How does a small helical protein hold on to a surface where long, positively charged side chains lie interleaved with greasy ones? That was the problem posed by this site on the DNA-binding protein HU, a stretch built mostly of strands and rich in lysine, arginine and isoleucine.

The target sequence: MTKADIVNEIAKNTGIDKATVLKTVESFMDVVKDSLSKNENVYLRGFGSFIVKTRAQKTARNISKNTTIIIPAHSIPAFKPAKTFITQVRK

The starting design, an 89-residue minibinder: MSKREIFQEMAKIAEDMLDNQGIEDPDIEIVYDGIKRGVKHADLATAADLIILARILLDYVKTLIWEGYLALEAAKKRLLELIEEAKKQ

Every structure here was computed rather than measured, and every effect on binding was a prediction drawn from the modelled interface. Each mutation was made in the best binder so far, which I'll call the baseline.

We begin with D59N, in the binder's third helix, where the aspartate formed a salt bridge with target K58. Judged against the baseline, it conferred no appreciable change in predicted binding. The asparagine still lay against K58, although binder Y60 lost touch with that lysine. The bridge was apparently dispensable, and the baseline stayed.

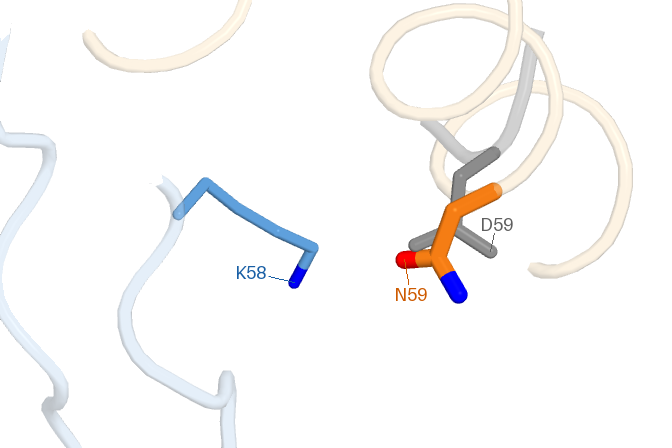
D59N beside target K58, with the old side chain gray, the new one orange and the target's residues blue. Dashes in these pictures mark polar contacts in a single prediction; the text follows the consensus of the predictions, so the two can differ.

H41F replaced a loop histidine resting on target S64. The computed verdict was essentially unchanged binding. Phenylalanine met the same serine, while binder R37 lost its contact with target N62. Either ring seemed to serve, and histidine stayed.

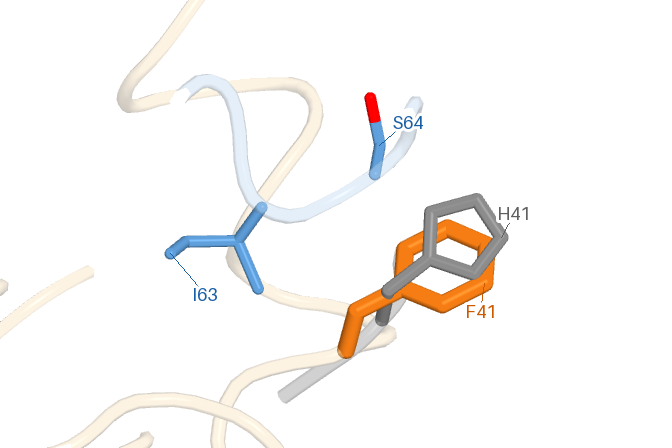
H41F with target I63 and S64.

In the same loop, L44F changed a residue whose backbone hydrogen-bonded to target R61. The thing to know is that it left the predicted interaction much as it was. The bond persisted, plausibly because a main-chain contact asks little of the side chain. Leucine was retained.

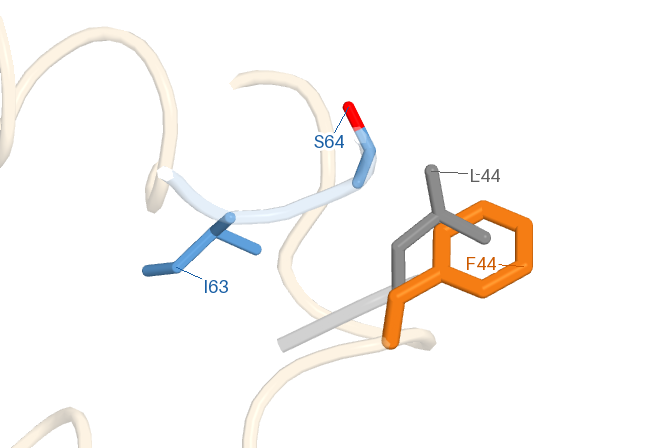
L44F near target I63 and S64.

Back in the third helix, L53F replaced a leucine lying against target A60. Here, predicted binding improved. Phenylalanine kept that contact and also reached target I69, so the larger ring probably covered more of this hydrophobic patch. L53F joined the baseline.

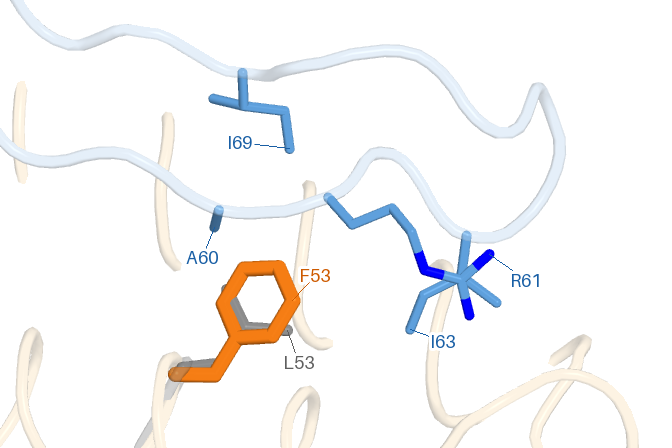
L53F among target A60, R61, I63 and I69.

Further along that helix, E67K reversed the charge of a glutamate paired with target K53. Of the two designs, the better predicted binder was the baseline, which stood. The variant could not be placed reliably on the target, so I can only infer that the new lysine was repelled by K53.

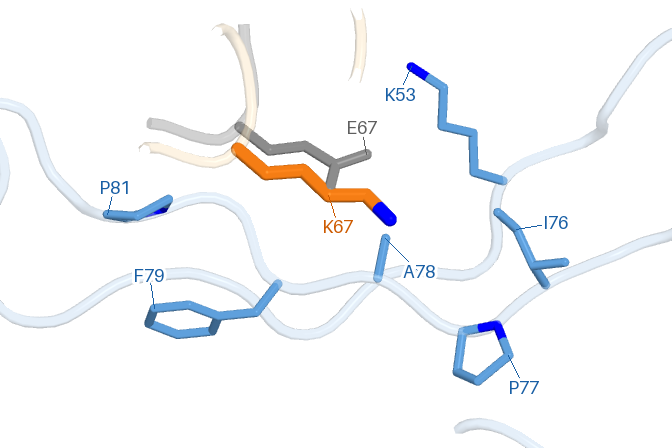
E67K with target K53, A78 and their neighbours.

R37E reversed a charge in the second helix, where arginine leaned on target N62. For modelled binding, it was inconsequential. Glutamate hydrogen-bonded to target S64 instead, perhaps trading one modest contact for another, and was not carried forward.

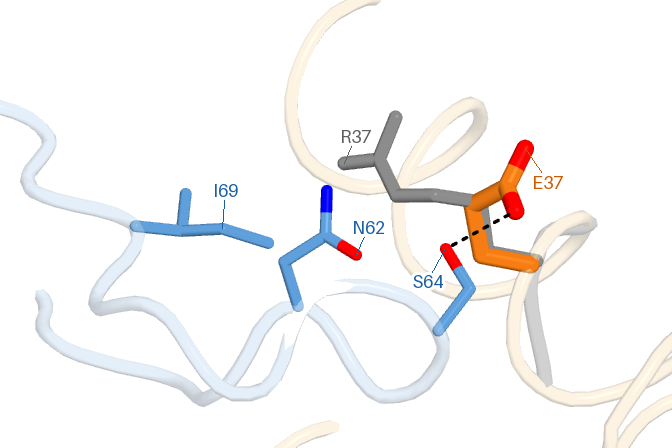
R37E with target N62, S64 and I69.

In the fourth helix, L70Y enlarged a leucine that only grazed target R90. Against the baseline, it brought no real change in predicted binding. Tyrosine settled against target I86 and R90, but extra contact on this target helix seemed to be worth little. Leucine stayed.

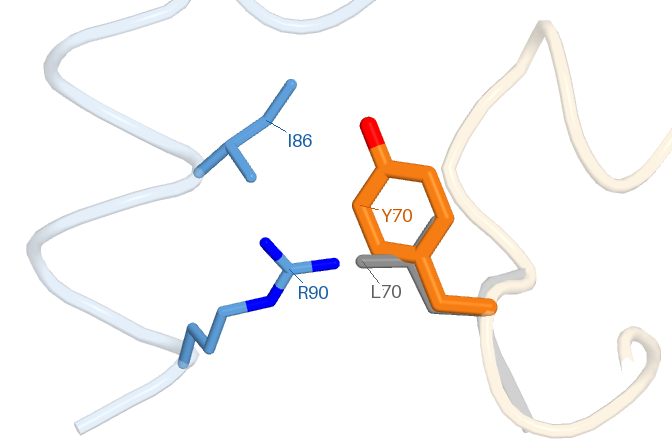
L70Y beside target I86 and R90.

D27N altered a second-helix aspartate that formed a salt bridge with target R55, touched target I71 and H74, and hydrogen-bonded to that histidine. The verdict was greatly reduced predicted binding, and the mutation was dropped. No dependable arrangement of the complex emerged. Asparagine is nearly the same size as aspartate, which pointed to the lost charge or altered hydrogen bonding.

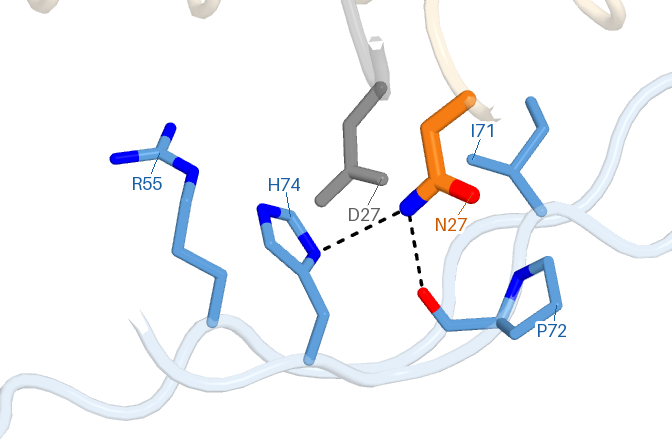
D27N among target R55, I71, P72 and H74.

A45Q lengthened a loop alanine that sat against target I63. This one sharply weakened the predicted interaction, so alanine stayed. The variant's position on the target was uncertain, but a long polar side chain may not have fitted where a methyl group met the isoleucine.

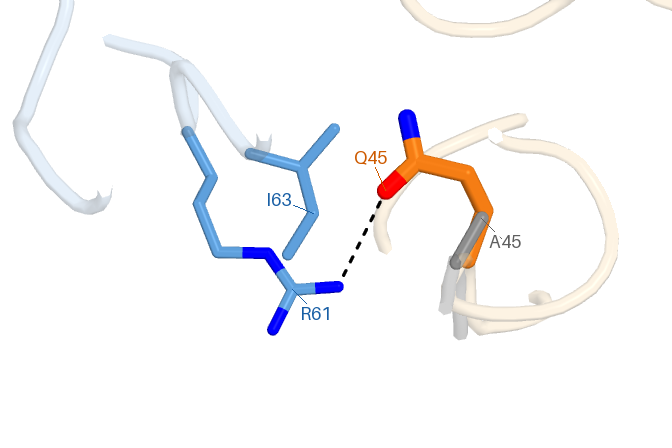
A45Q with target R61 and I63.

R37K returned to the arginine on target N62, this time conserving its charge. Computed binding was largely unaffected. Lysine touched both N62 and S64 on the target, apparently to no advantage, and the baseline held.

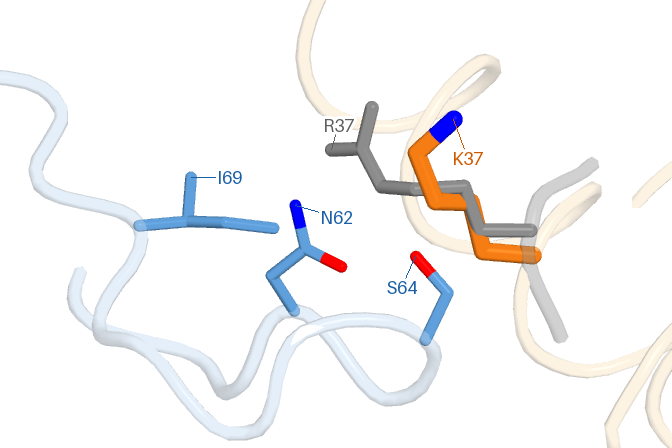
R37K with target N62, S64 and I69.

D25Q changed a loop aspartate that, like binder D27, formed a salt bridge with target R55. Between baseline and variant, the prediction favored the baseline. Glutamine hydrogen-bonded to R55 and touched target I76. Elsewhere, binder D59 gained packing against target K58, and D27 lost its contact with target I71. A neutral hydrogen bond was probably a poor substitute for an ion pair.

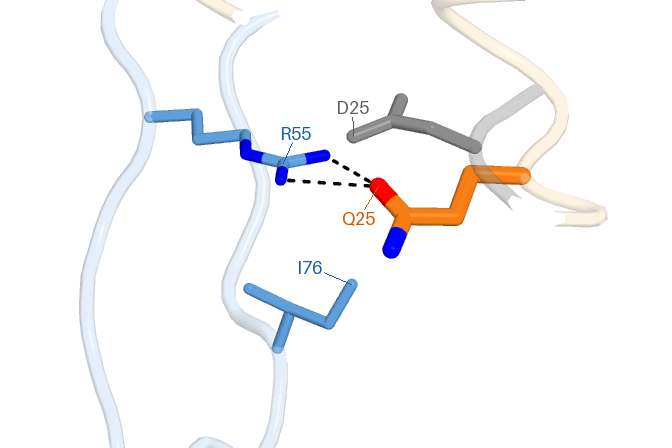
D25Q beside target R55 and I76.

D25A cut that same partner of target R55 down to a methyl group. For predicted binding it was very harmful, and aspartate stayed. There was no trustworthy complex to inspect, but the ordering made chemical sense: aspartate offered charge and hydrogen bonding, glutamine only the latter, and alanine neither.

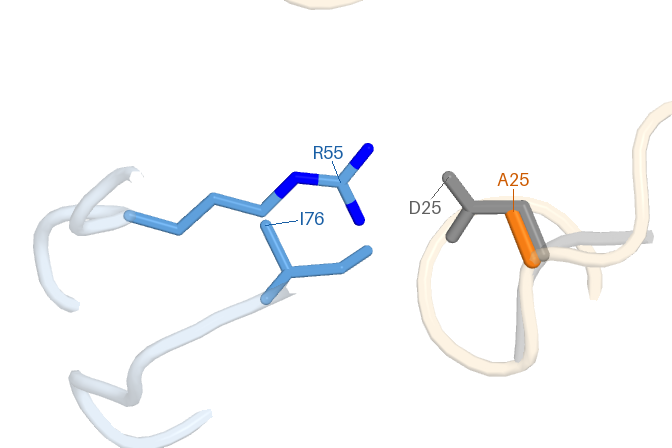
D25A laid onto the earlier design's pose, with target R55 and I76.

R37L put a hydrophobic side chain in place of the arginine touching target N62. Judged against the baseline, it made little difference to predicted binding and was set aside. Leucine rested on target S64 instead. With acidic, basic and greasy residues all faring alike, this position seemed indifferent to charge.

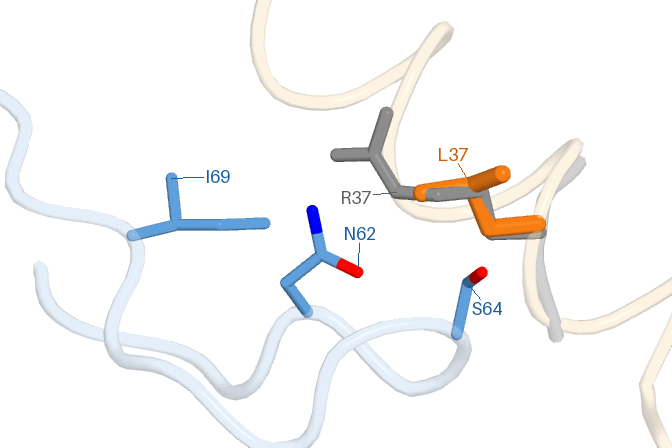
R37L with target N62, S64 and I69.

D27S shortened the aspartate that engaged target R55, I71 and H74. The computed verdict was reduced binding, so the baseline remained. Serine kept only the hydrogen bond to H74, while binder V31 picked up a contact with I71. Loss of the charge could account for both substitutions here, though the contacts did not establish why serine cost less than asparagine.

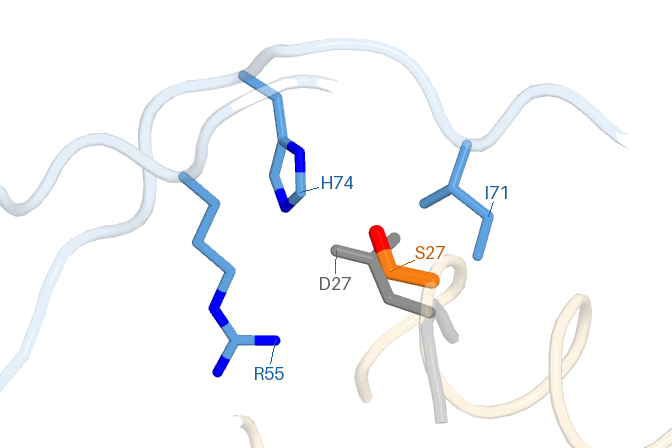
D27S with target R55, I71 and H74.

L70V trimmed the leucine that brushed target R90. It left the modelled interaction about as strong as before and was not kept. Valine made no lasting contact with the target, which, together with the tyrosine result, suggested that this position contributed little.

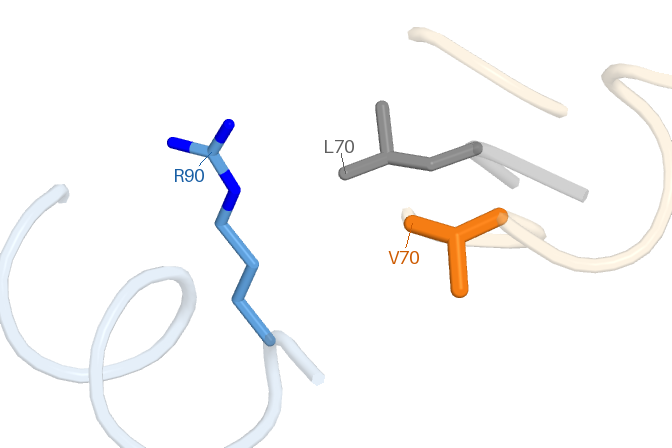
L70V near target R90.

E67M exchanged the glutamate bridged to target K53 for a flexible, nonpolar side chain. On this mutation, predicted binding improved. Methionine lay against target A78, and binder W66 gained a contact with K53, while binder D27 lost its packing on target H74 but kept the hydrogen bond. Nonpolar packing apparently outweighed the salt bridge, so the earlier lysine probably suffered from its own charge more than from the missing glutamate. E67M joined L53F in the baseline.

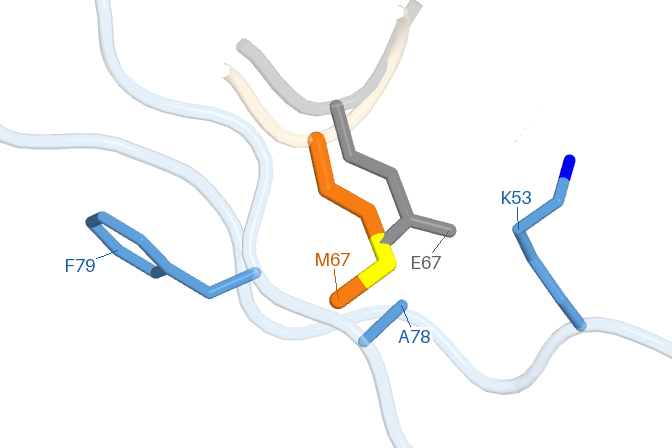
E67M with target K53, A78 and F79.

L64Y changed a third-helix leucine that had no consistent contact with the target. Of the two designs, the better predicted binder was the variant, which became the baseline. The tyrosine only skimmed target R55. Aromatic rings can pair well with arginine, but so light a touch did not explain the gain.

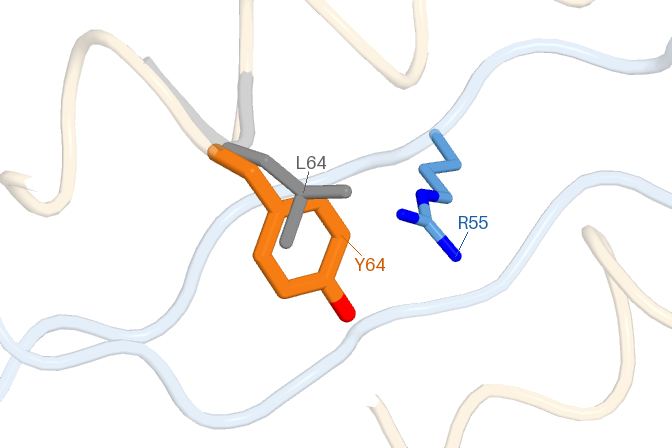
L64Y near target R55.

The best design overall was therefore L53F+L64Y+E67M. It had a confidently modelled interface and was predicted to bind far better than the start.

Its sequence: MSKREIFQEMAKIAEDMLDNQGIEDPDIEIVYDGIKRGVKHADLATAADLIIFARILLDYVKTYIWMGYLALEAAKKRLLELIEEAKKQ

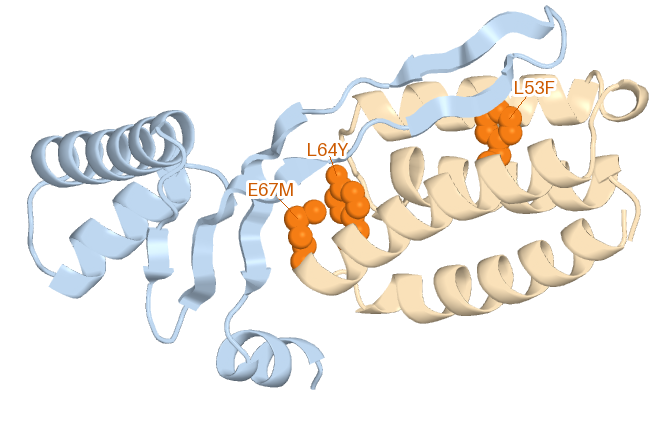
The whole final complex, with the target pale blue, the binder pale orange and the side chains that differ from the start as orange spheres.

So what did this target want from a binder? The predictions favored aspartates at binder positions 25 and 27, both facing target R55, and a small alanine at 45 against target I63. Along the binder's third helix they favored an aromatic ring at 53 spanning target A60 and I69, a nonpolar methionine at 67 on target A78, and, for less clear reasons, tyrosine at 64. Binder positions 37, 41, 44, 59 and 70 tolerated the mutations tried.

The changes to avoid were neutralizing either acid at R55, putting a long polar side chain at binder position 45, and setting a positive charge opposite target K53. On this basic surface, the modelled salt bridges were far from equal: those to target R55 mattered, the one to K58 could be spared, and the one to K53 was better traded for hydrophobic contact.